Fitting a nanobody to an HTH HARE-type domain

The site on this target, an HTH HARE-type domain-containing protein from Eubacteriales, poses a mixed chemical problem. Aromatic and aliphatic side chains sit among charged groups and exposed backbone, so a binder must cover the greasy surface without stranding the polar atoms beside it. All structures and binding outcomes here come from prediction rather than measurement.

Target: MSEFDQFLDIQREIAEATLKIIDKYKGEEAPKKQRTYKLNLVEDILRSAGKPLHISEIIEIAERRFNVTLERDSIVSALVKKVKVGQKFIRTAPNTFSLKKGDGHD

Starting nanobody: QVQLQESGGGLVQPGGSLRLSCAASGTTFRDNLVGWYRQAPGKERELVASINPDGKLSYAESVEGRFTISRDNVKNTLYLQMNSLKPEDTAMYYCRDYSDNSWGQGTQVTVSS

In silico complex, binder last:
């Protein structure tokens, strides 16, 4: 590999990093997108489990299976908000969540 | 609106290889949680492989060392390279993008002697 090819590879990496920074500064949508995928991940974790899970279990699965760190207070706040408006989730015990009835099997 | 299109499935003998592709519109795979799932007849969908927003890879234990997930950010395409295929890998394979809770239509992989 030529020194020029190595230089171009480095410039490509810099350009990609720059675009990521620009997207962050331009996008009011970035915080919404990040929050959305985490709740969708929690939904899939609960659906695969088929039973209520404590928040600590949900966090462990997200890290082990997906390499995603869920910040506990942030994700609990988001889940509680959905529970209060009756969307997708229910709280079955302290810090324990499942999918709203009708999404699971009896 | 997000649309995902899987391709590359087919019939292959044990020990063979296939490469699955997933083309996306209405979303970008860059910096998203994305992955591949599979569903055998009569079974639940199971996670096969994923790429987290930071680019870290994860694999189901049953496919680790044989399957490789990758992403081409220029083509906005997700790939699954499947080597050393076994009959138990037979399933419908689905592409997944967590930013919009999207699924594709699936591509069938059949491994039989």
């Amino acid at each position: 590999m030529s020194e020029f090819d190595q230089f171009l590879d480095i410039q490509r990496e810099i350009a990609e990093a720059t675009l990521k920074i620009i997207d962050k500064y331009k996008g009011e949508e970035a915080p919404k997108k990040q929050r959305t995928y985490k709740l969708n991940l929690v939904e899939d974790i609960l659906r695969s489990a088929g039973k209520p899970l404590h928040i600590s279990e949900i966090i462990e699965i997200a890290e082990r299976r997906f390499n995603v760190t869920l910040e506990r207070d942030s994700i609990v706040s988001a889940l509680v908000k959905k529970v209060k408006v009756g969307q997708k989730f229910i709280r079955t015990a302290p810090n324990t969540f499942s999918l709203k009835k009708g999404d699971g099997h009896d | 609106q997000v649309q995902l299109q899987e391709s590359g499935g087919g019939l292959v003998q044990p020990g063979g290889s296939l490469r699955l592709s997933c083309a996306a519109s209405g979303t970008t795979f860059r910096d998203n949680l994305v992955g591949w799932y599979r569903q055998a007849p009569g079974k639940e969908r199971e996670l096969v492989a994923s790429i987290n927003p930071d680019g870290k890879l994860s694999y189901a234990e049953s496919v680790e060392g044989r399957f490789t997930i990758s992403r081409d950010n220029v083509k906005n395409t997700l790939y699954l390279q499947m080597n050393s295929l076994k009959p138990e890998d037979t399933a419908m394979y689905y592409c997944r993008d967590y930013s919009d809770n999207s699924w594709g239509q699936g591509t069938q992989v059949t491994v039989s002697s």

Numbering is sequential along each chain, with no antibody scheme applied. Residues belong to the binder unless marked as the target's. Each variant is compared with its parent, the best design so far.

At the start, L33 in CDR1 rests against target Y37, L41, F66 and V68. CDR2 hydrogen-bonds to the backbone of target R65 and N67, while R96 and Y98 in CDR3 both engage target D44.

1. Is there any binding benefit from D31E+N32Y+L33Y+S58D? Result: None; a large loss is predicted. The model cannot place this variant reliably. In the parent, D31 and N32 contribute little, but L33 covers the hydrophobic patch and S58 bonds to the backbone of target R65. Tyrosine may crowd the patch, and aspartate cannot donate a side-chain hydrogen bond as serine can, though neither mutation is tested alone.

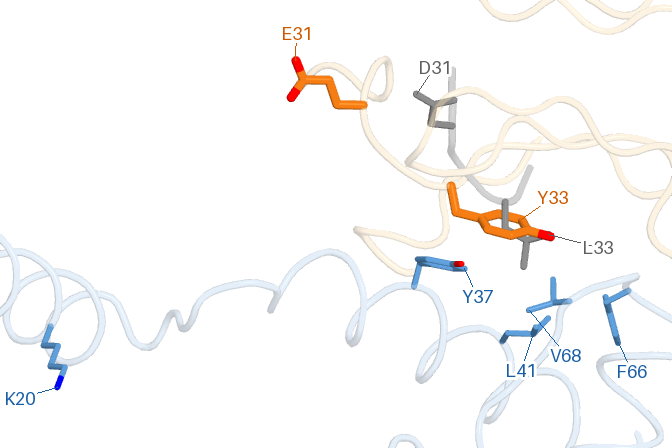
L33Y and D31E with target Y37, L41, F66 and V68; old side chains are gray, new ones orange and target residues blue. Dashes in these pictures mark polar contacts in a single prediction; the text follows the consensus of the predictions, so the two can differ.

2. What is the expected outcome of R30K+L57P relative to the parent? Result: Likely comparable, and the parent stays. R30 in CDR1 only grazes target E16, and lysine finds no lasting partner. Position 57 in CDR2 bonds to target N67 through its backbone, which proline still manages. The binder's framework Y37 gains a hydrogen bond to target D44, without evident benefit.

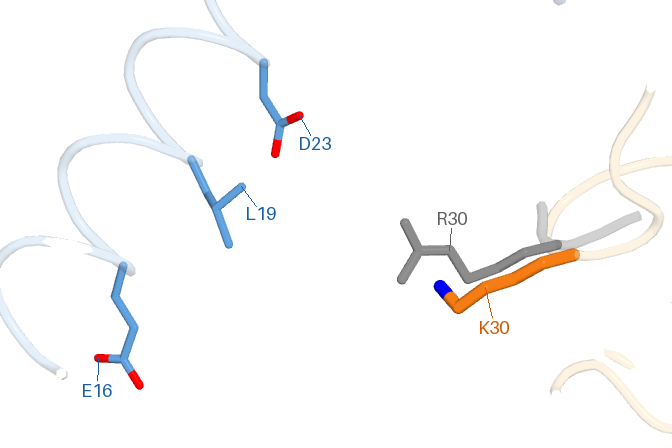
R30K with target E16, L19 and D23.

3. What is the likely effect of D31R+N52R? Result: Likely a severe loss in binding. No dependable complex emerges. D31 has no regular partner in the parent, whereas N52 in CDR2 lies against target N67 and bonds to its backbone. A long, charged arginine plausibly fits that close approach poorly.

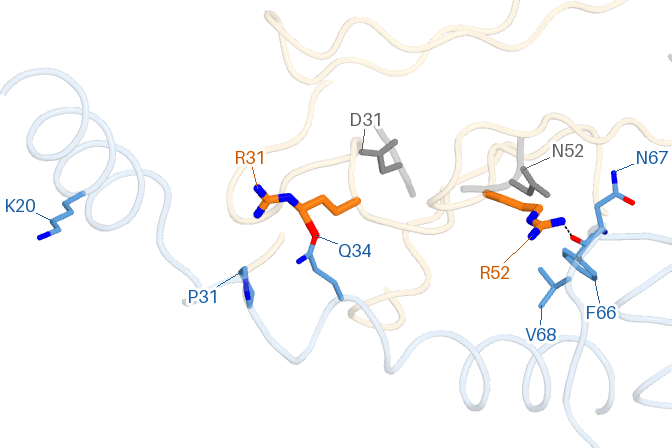
N52R and D31R with target F66, N67, V68 and Q34.

4. Does L33Q+S58T make a weaker binder? Result: Yes, much weaker by prediction. The binding mode becomes uncertain. Glutamine brings a polar amide to the hydrophobic patch that L33 covers, a likely cost. Threonine keeps the hydroxyl that S58 offers target R65, but its branch could also interfere.

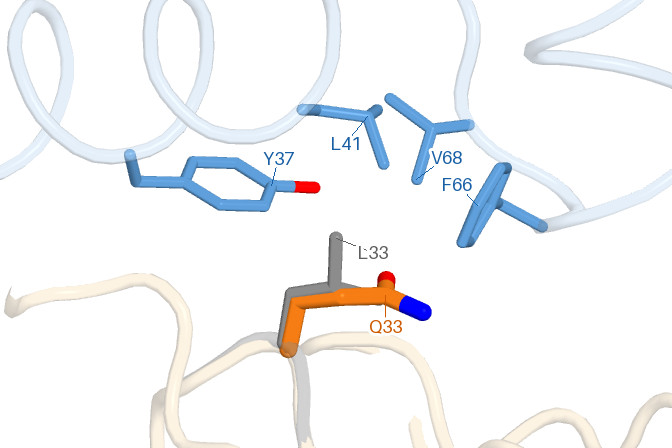
L33Q with target Y37, L41, F66 and V68.

5. Does binding survive P53Y+S58F intact? Result: Yes, and it is predicted to improve, so this variant becomes the parent. In CDR2, position 53 shifts its contact from target Y37 to V68. F58 gives up serine's backbone hydrogen bond and lies against target R65 instead. An aromatic face suits arginine's long chain and flat, charged tip, which may explain the gain, although Y53 could share the credit.

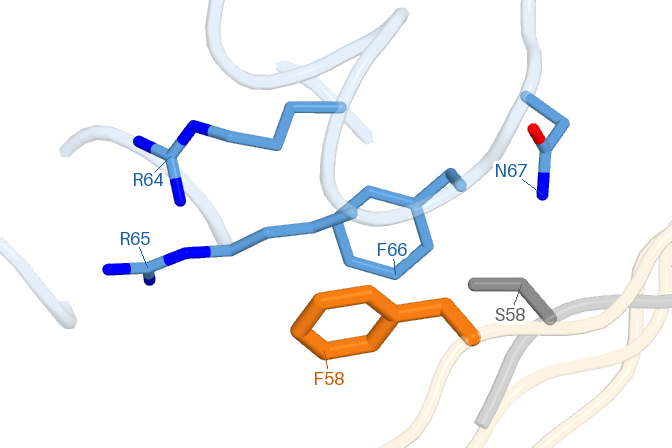
S58F with target R64, R65, F66 and N67.

6. Does N52D+Y53T+F58L+R96G weaken or strengthen binding? Result: It weakens predicted binding greatly. No credible arrangement is found. Glycine removes R96's salt bridge with target D44, aspartate loses the amide that N52 presents to target N67, and the rings against target V68 and R65 both go. Any of these could be responsible.

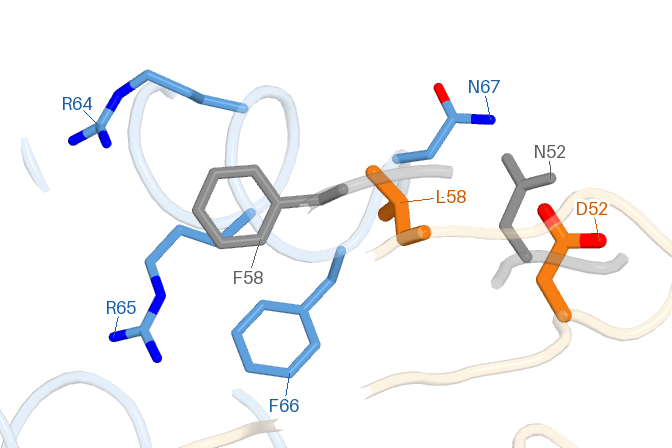
F58L and N52D with target R64, R65, F66 and N67.

7. Does L33N+Y98F bring any benefit? Result: No, it is predicted to be a serious liability. The model settles on no clear complex. Asparagine is short and polar where leucine meets target L41, F66 and V68. Phenylalanine keeps a ring for target N40 and L41 but lacks the hydroxyl with which Y98 can bond to target D44. Both chemical matches plausibly suffer.

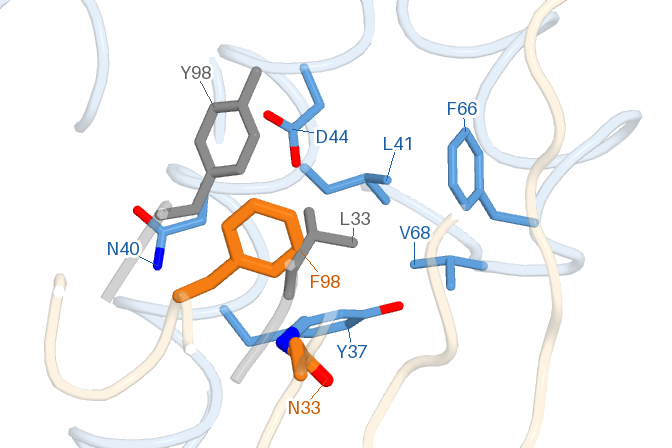
Y98F and L33N with target N40, L41, D44, F66 and V68.

8. How is N52T+F58S expected to compare with the parent? Result: Likely badly impaired. Its placement is unreliable. Serine removes the ring from target R65, and threonine replaces the amide bonded to target N67. The starting design docks with S58, which casts some suspicion on the branched threonine, though position 53 also differs from the start.

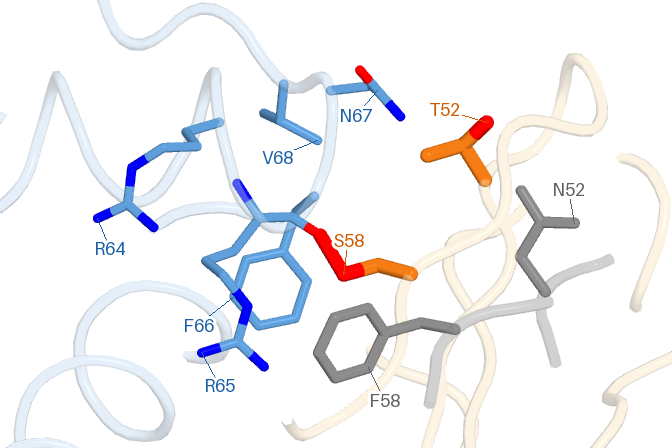
F58S and N52T with target R65, F66 and N67.

9. What is L33M+D100G likely to do? Result: Likely a large loss in binding. The variant has no well-defined position on the target. Methionine is hydrophobic like L33, and D100 in CDR3 only brushes target Y37, so the contacts explain little. Added flexibility in the side chain or loop is one possibility.

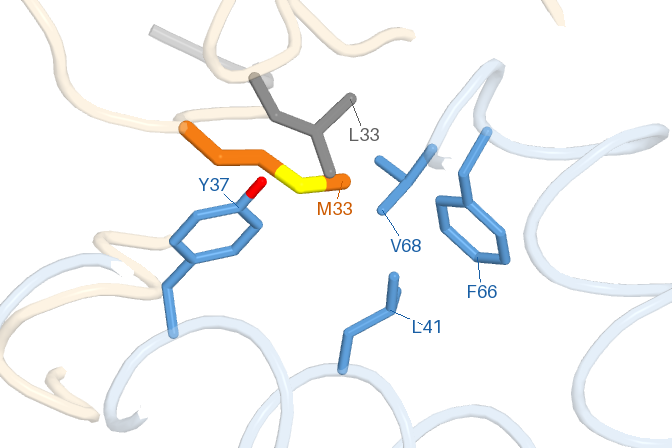
L33M with target Y37, L41, F66 and V68.

10. Is Y98P+N101D a weaker binder than its parent? Result: Yes, predicted to be far weaker. No trustworthy complex forms in the model. Proline removes the ring that meets target N40, L41 and D44, along with the hydrogen bond to the last, and may distort CDR3. Aspartate also adds charge where N101 touches target N40.

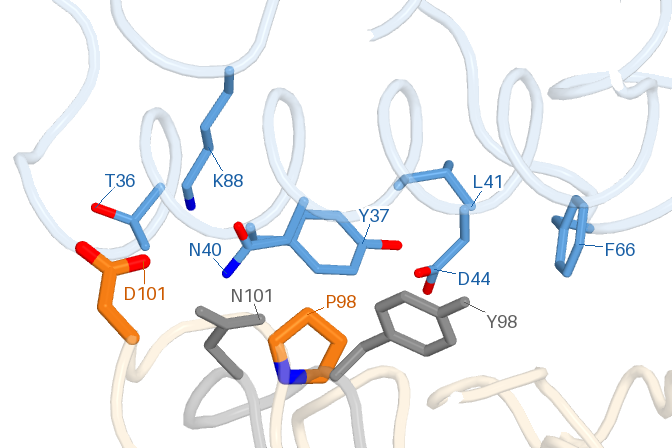
Y98P and N101D with target N40, L41, D44 and K88.

11. Does binding come through N52F+F58L intact? Result: No, it is expected to weaken sharply. The docking is left unresolved. Phenylalanine is bulky and cannot make N52's hydrogen bond to target N67, while leucine offers target R65 no aromatic face. The two costs cannot be separated.

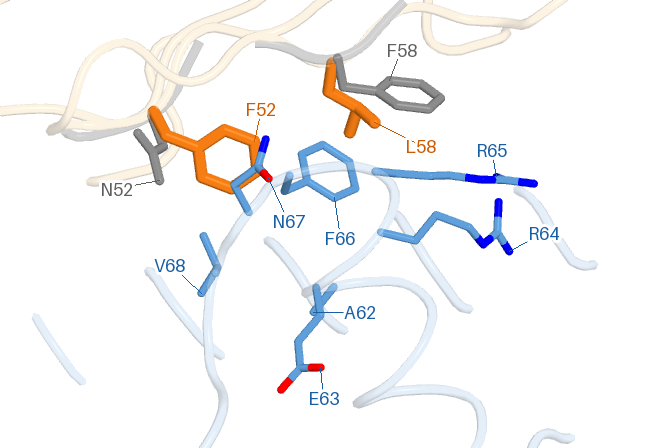
N52F and F58L, laid onto the parent's pose, with target R65, F66 and N67.

12. Does Y53F+N101A weaken or strengthen binding? Result: Neither; predicted binding is steady, and the parent is kept. The ring at 53 moves from target V68 to Y37. Alanine loosens position 101's contact with target N40, while the backbone of D100 gains a hydrogen bond to that residue. Neither the hydroxyl at 53 nor the amide at 101 appears essential.

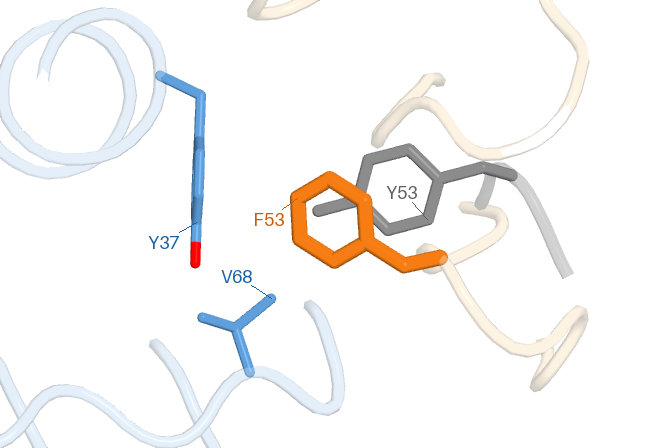
Y53F with target Y37 and V68.

13. Is anything gained from N52E+L57Q+Y98Q+S99E? Result: No, a heavy loss is predicted. The model finds no convincing fit. Glutamine removes Y98's ring from target L41, and glutamate replaces N52's hydrogen-bond donor at target N67. These seem likelier causes than the changes at L57, which binds through its backbone, or S99, which only skims target Y37.

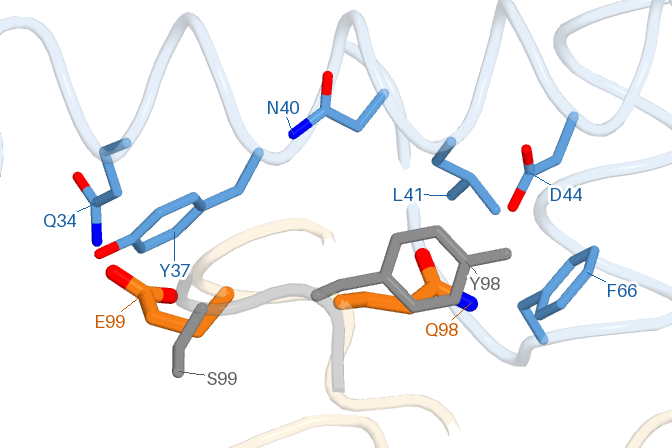
Y98Q and S99E, laid onto the parent's pose, with target Y37, N40, L41 and D44.

14. What outcome is expected for L33V+S99N against the parent? Result: Likely improved, and both mutations carry forward. Valine keeps target F66 and meets target Y37, while giving up target L41 and V68. N99 in CDR3 sits more firmly against target Y37 than serine does, and S50 in CDR2 now touches target F66. Better coverage of these two rings may account for the gain.

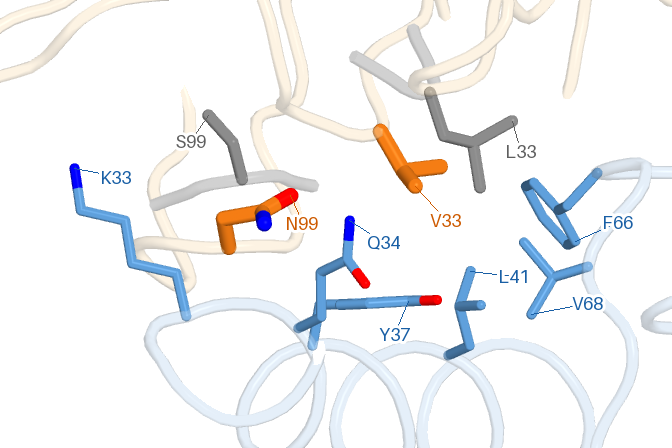
L33V and S99N with target Y37, L41, F66 and V68.

15. What is the likely effect of Y53P+F58A? Result: Likely a loss in binding. Proline rests on target Y37, where this parent's Y53 makes only glancing contact, and the binder's Y37 gains a hydrogen bond to target D44. Alanine, however, hardly reaches target R65. Losing the F58 ring is therefore the more plausible cause.

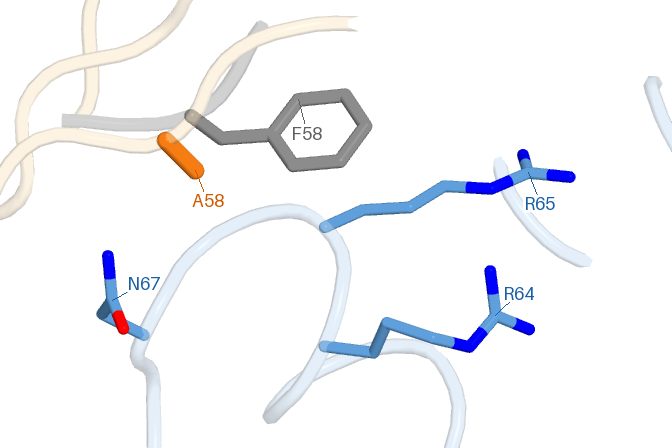
F58A with target R64, R65 and N67.

16. Does N99L+D100L make the binder weaker? Result: Yes, it is predicted to be weaker. L99 retains the contact with target Y37, but L100 abandons the salt bridge that D100 makes with target K33 in this parent. New hydrogen bonds from the binder's Y37 to target D44 and from N101 to target N40 apparently do not compensate. This edge of CDR3 seems to suit polar residues.

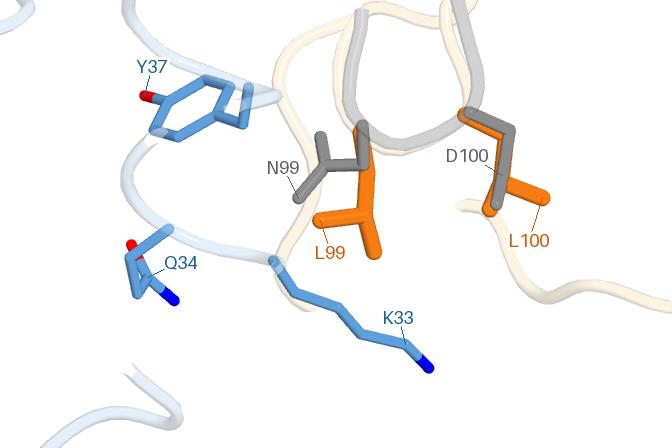
N99L and D100L with target K33, Q34 and Y37.

17. Does binding survive S50V+Y53W? Result: No, it falls steeply in the prediction. The complex can no longer be modelled with assurance. Valine lacks the hydroxyl with which S50 can bond to the backbone of target R65, next to its contact with target F66. Tryptophan may also be too large where Y53 brushes target Q34, Y37, N67 and V68.

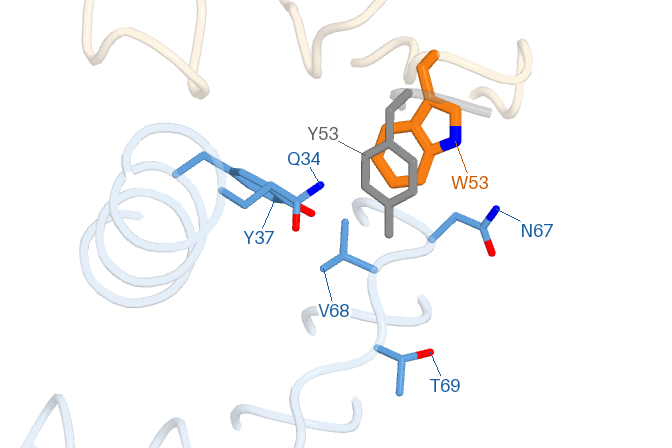
Y53W with target Q34, Y37, N67 and V68.

18. Does V33L+N52S+Y53P+Y98W weaken or strengthen binding? Result: It strengthens predicted binding, and this variant becomes the parent. The restored L33 spans target Y37, L41, F66 and V68, and the restored P53 rests on target Y37. S52 loses the hydrogen bond to target N67 but stays against it, while S50 loses contact with target F66. W98 keeps tyrosine's hydrogen bonds to target N40 and D44 and its contacts with target L41 and F66, as befits an indole with a broad face and an NH donor. Fuller hydrophobic coverage is a plausible reason, but no single mutation can claim the gain.

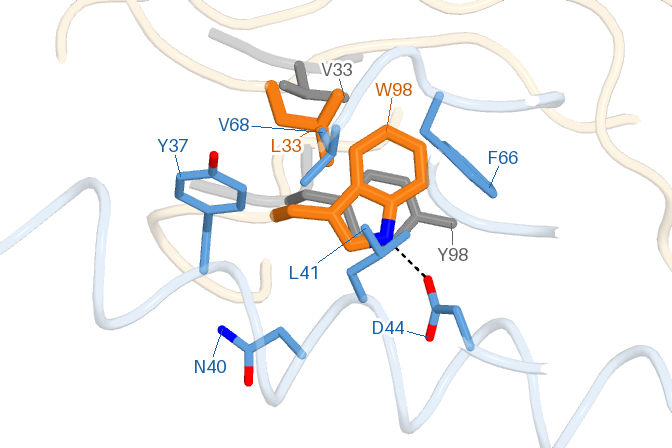
Y98W and V33L with target Y37, N40, L41, D44, F66 and V68.

19. Is there any binding benefit from S50Q+N99P? Result: None; it is predicted to be a major liability. The model cannot seat the variant reliably. Glutamine may be too long to reproduce S50's bond to the backbone of target R65. Proline removes the amide lying against target Y37 and could bend CDR3 beside W98.

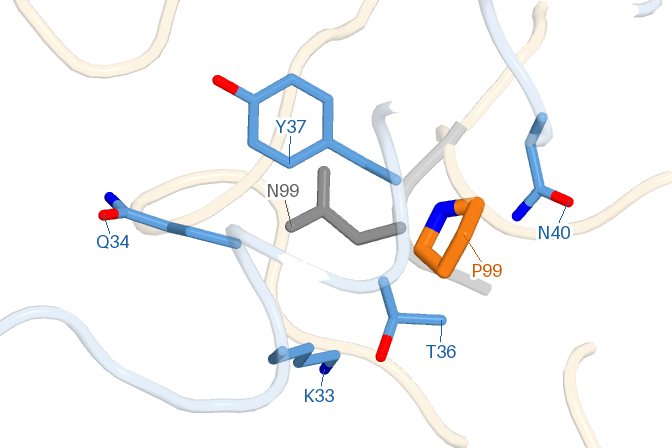
N99P, laid onto the parent's pose, with target K33, Q34, Y37 and N40.

The best design overall is variant 18, which differs from the start by N52S+S58F+Y98W+S99N. It is predicted to bind far better than the starting nanobody, with a confidently modelled interface.

Final nanobody: QVQLQESGGGLVQPGGSLRLSCAASGTTFRDNLVGWYRQAPGKERELVASISPDGKLFYAESVEGRFTISRDNVKNTLYLQMNSLKPEDTAMYYCRDWNDNSWGQGTQVTVSS

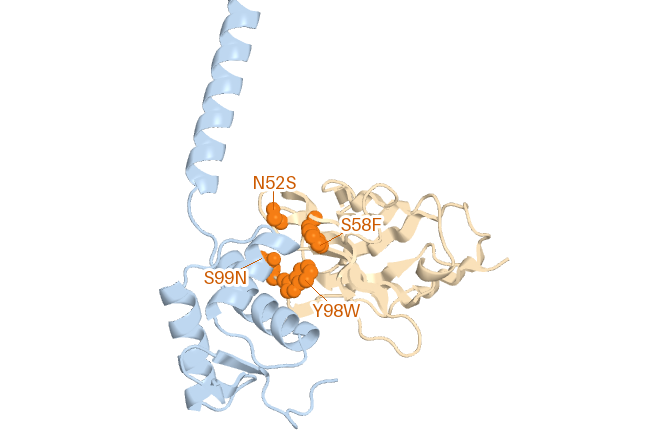
The final complex, with the target pale blue, the binder pale orange and the side chains that differ from the start as orange spheres.

What does this target want from a binder? Every variant combines mutations, so the preferences are inferred. Over target Y37, L41, F66 and V68, the predictions favor leucine or valine at 33. At 98 they favor an aromatic side chain that can donate a hydrogen bond to target D44, tryptophan or tyrosine, with R96 supplying a salt bridge.

Along target R65 to N67, they favor phenylalanine at 58, serine at 50, and serine or asparagine at 52, while 57 contributes through its backbone. Position 53 accepts proline, tyrosine or phenylalanine, and the edge of CDR3 fares best with N99 and D100.

The predictions argue against polar, aromatic or long flexible residues at 33, and against bulky, branched or charged ones at 50 and 52. They also disfavor giving up the ring at 58, the ring or its donor at 98, or placing proline at 98 or 99.